The target is the ATP synthase epsilon chain from Fusobacterium.

Target sequence: MATSFMVKVVTPTKVVLEQEADFLLVRTTEGDMGILGNHFPLVAALADGQMKIRKDKREKFFRVEGGFIEISNNQVTILSNQAYPQEERVI

Starting nanobody, numbered sequentially along the chain: QLQLVESGGGLVQAGGSLRLSCTASGSAHAMGWFRQGPGKEREFVAVIWTSGGSTYYVDSVKGRFTISRDNAKNTLYLQMNSLKSEDTAVYYCAALPYSRGGRLYWGKGTRVTVSS

Folding the sequences together gives this model.
Amino acid sequence: MATSFMVKVVTPTKVVLEQEADFLLVRTTEGDMGILGNHFPLVAALADGQMKIRKDKREKFFRVEGGFIEISNNQVTILSNQAYPQEERVI
Amino acid sequence: QLQLVESGGGLVQAGGSLRLSCTASGSAHAMGWFRQGPGKEREFVAVIWTSGGSTYYVDSVKGRFTISRDNAKNTLYLQMNSLKSEDTAVYYCAALPYSRGGRLYWGKGTRVTVSS
Repeated sequence: MATSFMVKVVTPTKVVLEQEADFLLVRTTEGDMGILGNHFPLVAALADGQMKIRKDKREKFFRVEGGFIEISNNQVTILSNQAYPQEERVI
Repeated sequence: QLQLVESGGGLVQAGGSLRLSCTASGSAHAMGWFRQGPGKEREFVAVIWTSGGSTYYVDSVKGRFTISRDNAKNTLYLQMNSLKSEDTAVYYCAALPYSRGGRLYWGKGTRVTVSS
């Protein structure tokens, strides 16, 4: 059973995304990182790249340009210069 | 290499105020405050983006804490009002340089203790 967690993506102008996820994929400056529920605490710098968020059978894709990701207390906060939606799909 | 030096921590009674400072050796894309309380994970507190001065706060400090920056002095501030015992933590300054692929830089932290 997938454990859900809250994801917020924030830019200087707005909150781009606030939803539950059972999986999140981001590109950090150290490489791609996949995140599941109850991930250990982490703060990392983000590279420009695609982010994928999945909840149940729906996947959403975003472009994220720089920033950092903070994971704690089963929550993920992404603070980015620019983030915008790309595609959605049903698996 | 970016260096960050925090100051301003100390002991304060609940309901009181403190102002933390963080002096940076250079410019950063965004700067922020994180904290780690006793027996807790390090958590995000507040961020300010250098261009435009936009800010964002964790819900538990909204309305009580104000992040600001003096660009001329390369100094980041955190004004903490209406302090509560749960705000007791080591507060860390963090910075993200402009360069793509740049690493996060951390200060050594400054301790804040809120007594009842």

All structures and binding outcomes here are computed predictions, with no experiment behind them.

## Step 1: Ala30 to Glu

Mutating the binder's alanine 30 to glutamate greatly improved the modelled interface. The starting nanobody could not be placed reliably on the target, whereas this one docked with Glu30 against target Phe68. The longer side chain may have supplied packing that a methyl group could not. This design became the incumbent.

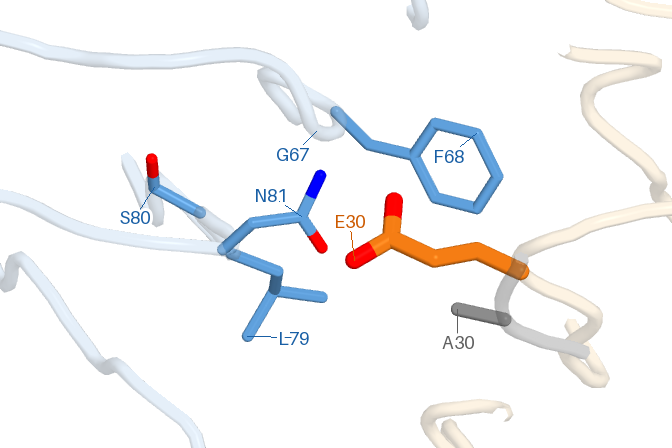
Alanine 30 (gray) to glutamate (orange), with target residues including Phe68, Leu79 and Asn81 in blue. Each close-up shows one of several predicted models, with close polar atoms joined by dashes; the text counts only contacts that most of the models share.

## Step 2: Glu30 to Arg

Predicted binding was far weaker after mutating glutamate 30 to arginine. Arg30 hydrogen-bonded to target Asn81 but gave up the contact with target Phe68. Either the lost packing or the reversed charge could have been responsible, and Glu30 stayed.

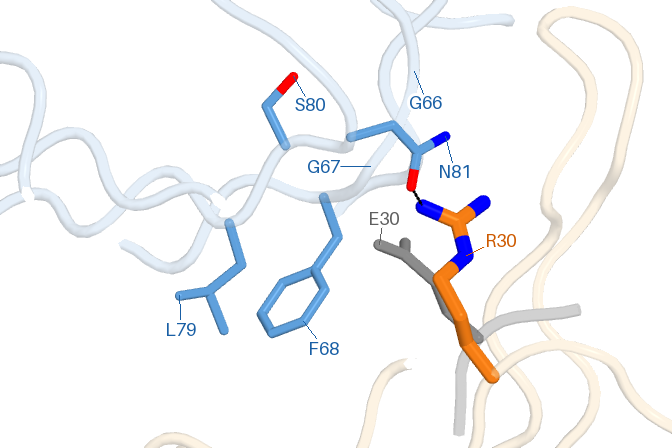
Glutamate 30 to arginine, near target Phe68 and Asn81.

## Step 3: Leu96 to Phe

Leucine 96 to phenylalanine was computed to be unfavorable. Leucine had rested against target Phe68; the ring also reached target Ala45 and Gly67, and binder Ser54 gained a hydrogen bond to the backbone of target Pro12. These added contacts did not explain the decline. Leucine was kept.

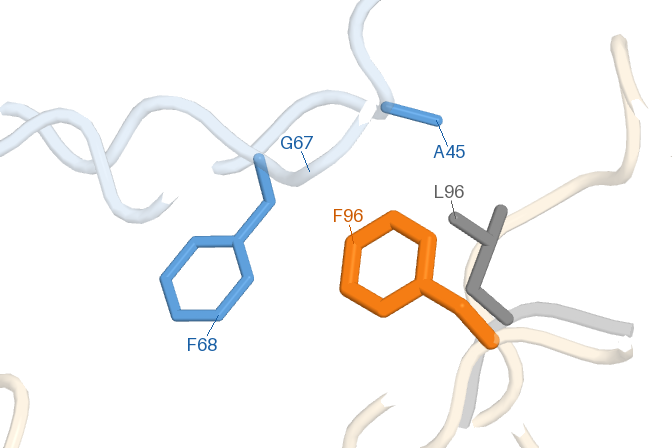
Leucine 96 to phenylalanine, beside target Ala45, Gly67 and Phe68.

## Step 4: Thr50 to Val

Changing threonine 50 to valine was predicted to stabilize the complex. Neither residue made a lasting target contact, but binder Val47 now met target Phe68, and binder Ser54 hydrogen-bonded to the backbone of target Pro12. Exchanging a hydroxyl for a methyl probably acted indirectly, by adjusting the neighboring residues. Val50 joined Glu30 in the incumbent.

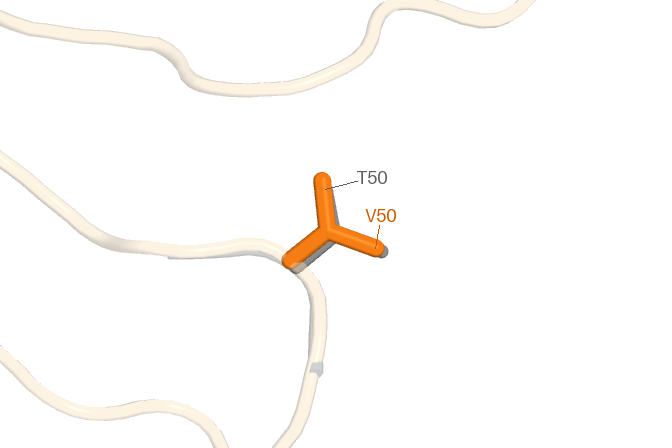
Threonine 50 to valine, with no target residue close enough to draw.

## Step 5: Arg100 to Gln

Arginine 100 to glutamine reduced predicted binding. The arginine had formed a salt bridge with target Asp48, while neutral glutamine found no steady partner. A new hydrogen bond from the backbone of binder Gly102 to target Thr29 apparently did not compensate.

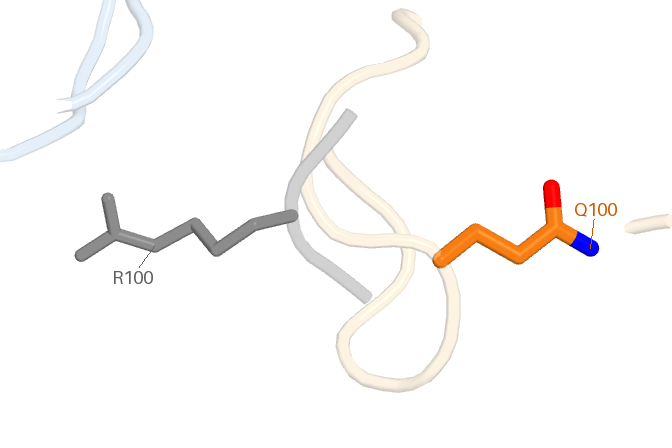
Arginine 100 to glutamine, with the old binder laid onto the new pose and no target residue near enough to draw.

## Step 6: Trp49 to Thr

The modelled interface deteriorated severely on mutating tryptophan 49 to threonine. The indole had lain among target Val10, Thr11, Pro12, Leu79, Ser80 and Asn81, donating a hydrogen bond to the Ser80 backbone. With the much smaller threonine, no reliable binding mode emerged, suggesting that Trp49 was an anchor.

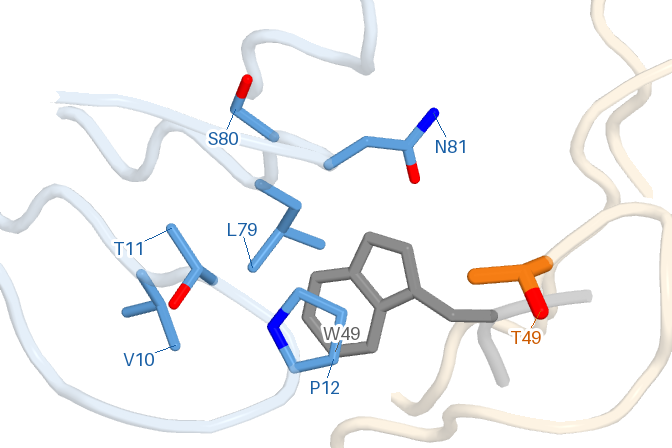
Tryptophan 49 to threonine, with target Val10 to Pro12 and Leu79 to Asn81.

## Step 7: Trp49 to Phe

Tryptophan 49 to phenylalanine made predicted binding much weaker. The smaller ring retained most of the packing but lost target Val10 and, lacking the indole NH, the hydrogen bond to the target Ser80 backbone. Elsewhere, binder Glu41 gained a hydrogen bond to target Ser72. An aromatic ring alone seemed insufficient here, and tryptophan remained.

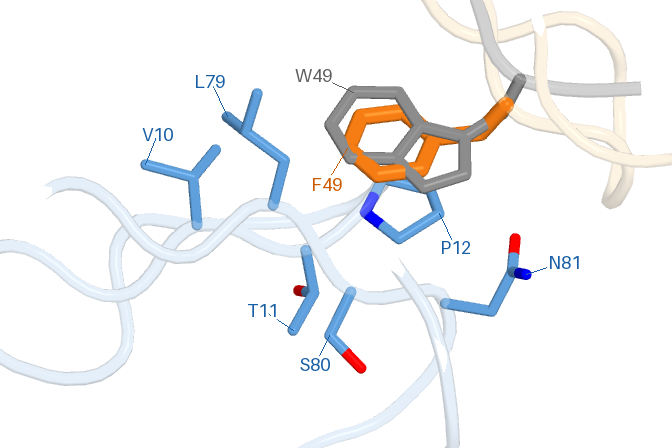
Tryptophan 49 to phenylalanine, among target residues including Val10, Pro12 and Ser80.

## Step 8: Gly32 to Asp

Mutating glycine 32 to aspartate was predicted to destabilize the complex greatly. Glycine had made no persistent target contact, yet the variant could not be docked with confidence. There may have been no room for a side chain, especially a charged one, so near target Phe68.

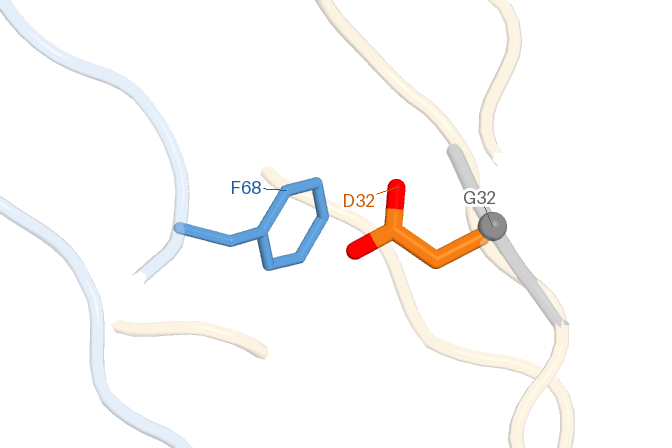
Glycine 32 to aspartate near target Phe68, with the variant laid onto the earlier pose.

## Step 9: Arg100 to Tyr

With arginine 100 changed to tyrosine, predicted binding was weaker. The salt bridge to target Asp48 disappeared, and the ring established nothing in its place. Two quite different neutral residues had now fallen short, pointing to the positive charge as the useful feature.

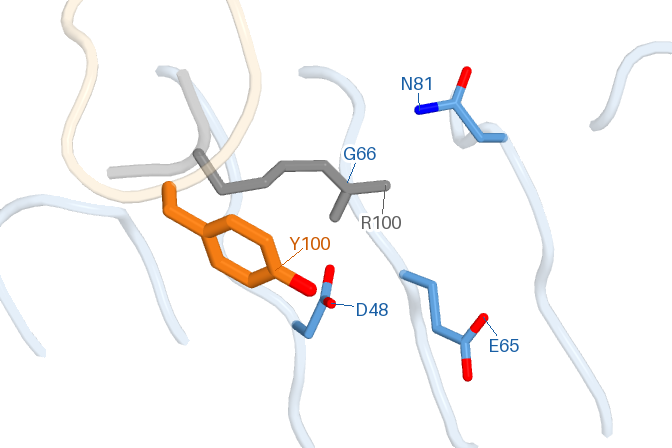
Arginine 100 to tyrosine, with target Asp48, Glu65, Gly66 and Asn81.

## Step 10: Leu96 to Trp

Leucine 96 to tryptophan was computed to be strongly unfavorable. In this incumbent, leucine touched target Ala45, Gly67 and Phe68; tryptophan lost Ala45. Binder Phe44 gained contact with target Phe68 as binder Val47 lost it. Binder Trp49 left target Val10 and traded its hydrogen bond to target Ser80 for one to Asn81. Both aromatic replacements were probably too bulky, the larger more so.

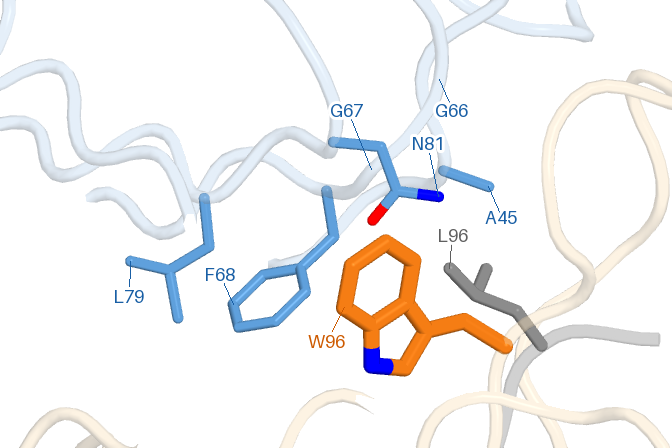
Leucine 96 to tryptophan, near target Ala45, Gly67 and Phe68.

## Step 11: Leu104 to Phe

The mutation of leucine 104 to phenylalanine reduced predicted binding. Leucine had covered target Val43, Ala44 and Phe68, and the ring lost Ala44. Gains elsewhere included a salt bridge from binder Asp59 to target Lys8, but binder Trp49 parted from target Val10 and Ser80. The larger side chain may have shifted the nanobody at that anchor's expense.

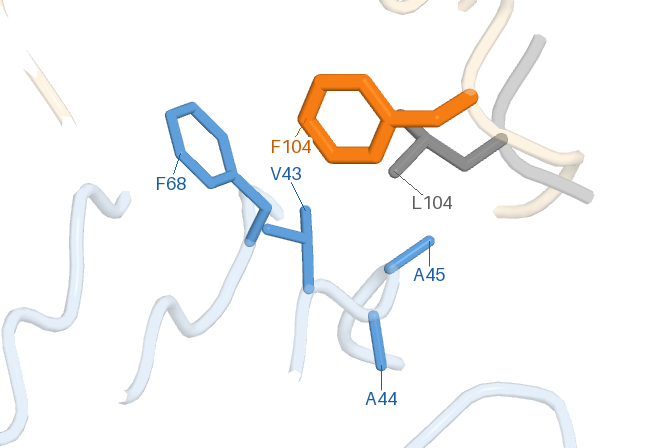
Leucine 104 to phenylalanine, beside target Val43, Ala44, Ala45 and Phe68.

## Step 12: Ala94 to Trp

When alanine 94 was mutated to tryptophan, the modelled interface deteriorated sharply. Alanine had only grazed target Phe68, whereas tryptophan pressed against both it and target Leu79. Binder His29 and Asp59 also gained contacts, but binder Val47 lost target Phe68 and binder Trp49 lost target Ser80. The added bulk seemed to disturb an existing fit.

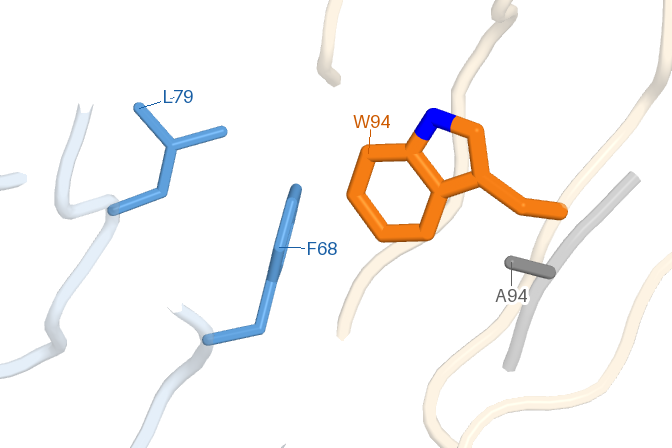
Alanine 94 to tryptophan, with target Phe68 and Leu79.

## Step 13: Glu30 to Ala

Returning glutamate 30 to alanine left predicted binding far weaker. Position 30 no longer reached target Phe68, nor did binder Val47, and binder Trp49 lost its hydrogen bond to target Ser80. New contacts between binder His29 and target Asn81 did not appear to offset this. Glutamate therefore still mattered with Val50 present.

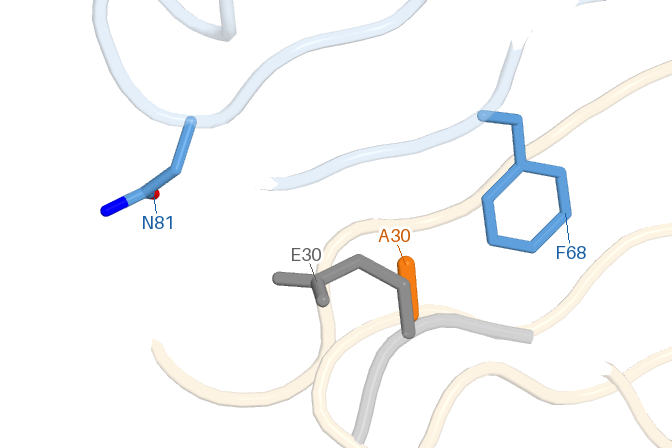
Glutamate 30 to alanine, near target Phe68 and Asn81.

## Step 14: Trp49 to Asn

Tryptophan 49 to asparagine was predicted to be highly destabilizing. The incumbent's broad indole packing and hydrogen bond to target Ser80 gave way to a complex with no dependable arrangement. Asparagine can donate a hydrogen bond, but presumably lacked the reach and flat surface needed here.

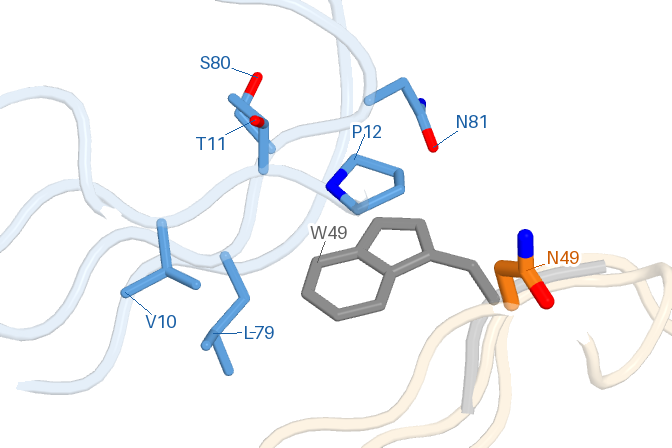
Tryptophan 49 to asparagine, with the variant laid onto the earlier pose beside target Val10 to Pro12 and Leu79 to Asn81.

## Step 15: Gly52 to Leu

Mutating glycine 52 to leucine made predicted binding stronger. Where glycine had made no steady contact, leucine lay against target Pro12, a plausible hydrophobic gain. Binder His29 and the backbone of binder Ser99 also formed hydrogen bonds to target Asn81, although binder Trp49 and Tyr56 lost packing against target Asn81 and Leu79, respectively. Leu52 was carried forward.

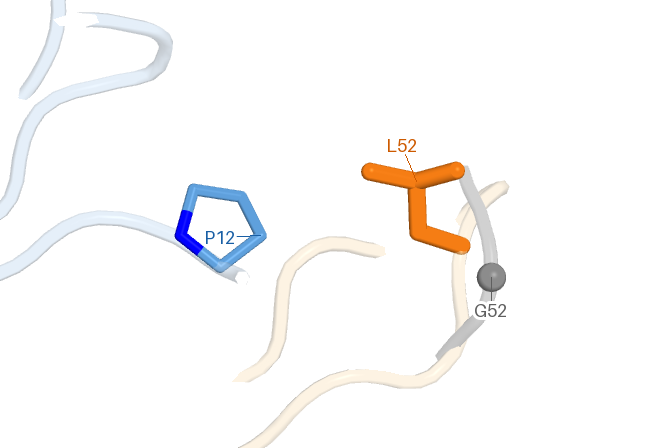
Glycine 52 to leucine, next to target Pro12.

## Step 16: Leu104 to Lys

Predicted binding was greatly reduced by mutating leucine 104 to lysine. Leucine had sat on target Val43, Ala44 and Phe68, and the variant found no convincing placement. Burying a charge against that nonpolar patch was probably too costly.

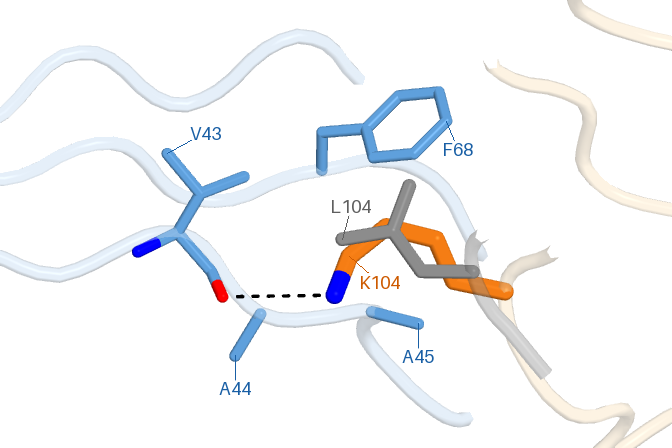
Leucine 104 to lysine, with target Val43, Ala44, Ala45 and Phe68.

## Step 17: His29 to Leu

Histidine 29 to leucine was computed to be unfavorable. Leucine could not reproduce the hydrogen bond to target Asn81 and made no other lasting contact. The bond from the binder's Ser99 backbone to the same asparagine also vanished, suggesting that the two supported each other. Histidine was retained.

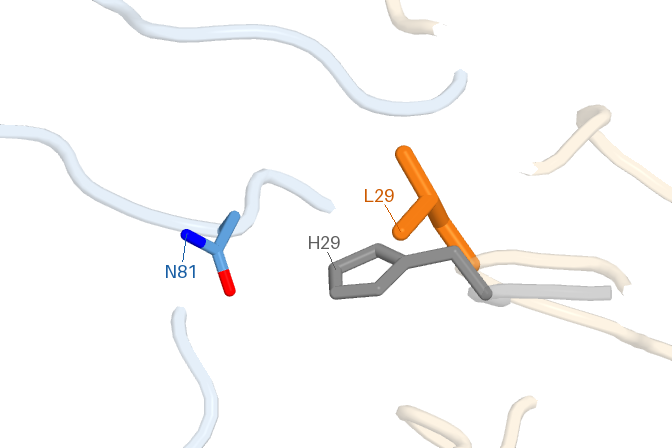
Histidine 29 to leucine, beside target Asn81.

## What the target wants

The best design carried alanine 30 to glutamate, threonine 50 to valine and glycine 52 to leucine. Its interface was confidently modelled, and its predicted binding was far stronger than at the start.

Final sequence: QLQLVESGGGLVQAGGSLRLSCTASGSAHEMGWFRQGPGKEREFVAVIWVSLGSTYYVDSVKGRFTISRDNAKNTLYLQMNSLKSEDTAVYYCAALPYSRGGRLYWGKGTRVTVSS

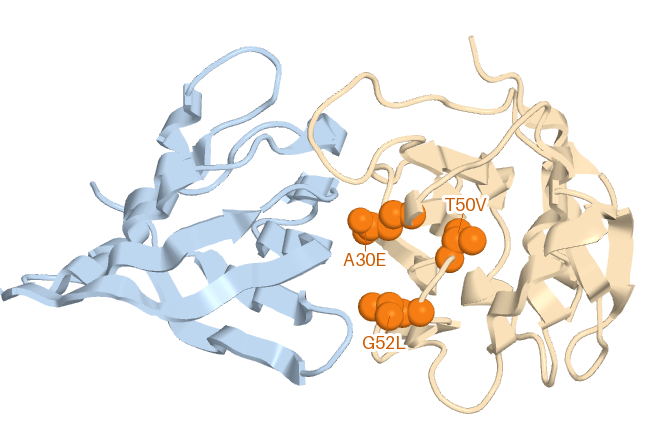
The final complex, with the target pale blue, the binder pale orange and the mutated side chains as orange spheres.

The predictions favored a binder that surrounded target Phe68 without crowding it. Binder Glu30, Phe34, Val47, Ala94, Leu96 and Leu104 all met that ring. Among the residues tried, glutamate was preferred at 30, alanine at 94, and leucine at 96 and 104. The other apparent anchor was binder Trp49, which combined a broad ring with a hydrogen bond to the target Ser80 backbone. Nearby, the models preferred valine at 50 and a leucine at 52 to cover target Pro12.

Among polar contacts, they favored positively charged Arg100 opposite target Asp48 and hydrogen-bonding His29 opposite target Asn81. They argued against shrinking binder Trp49, putting aromatic bulk at 94, 96 or 104, and introducing aspartate at 32 or lysine at 104. Extra contacts elsewhere never made up for a mutation that cost position 49 its hydrogen bond to the target backbone.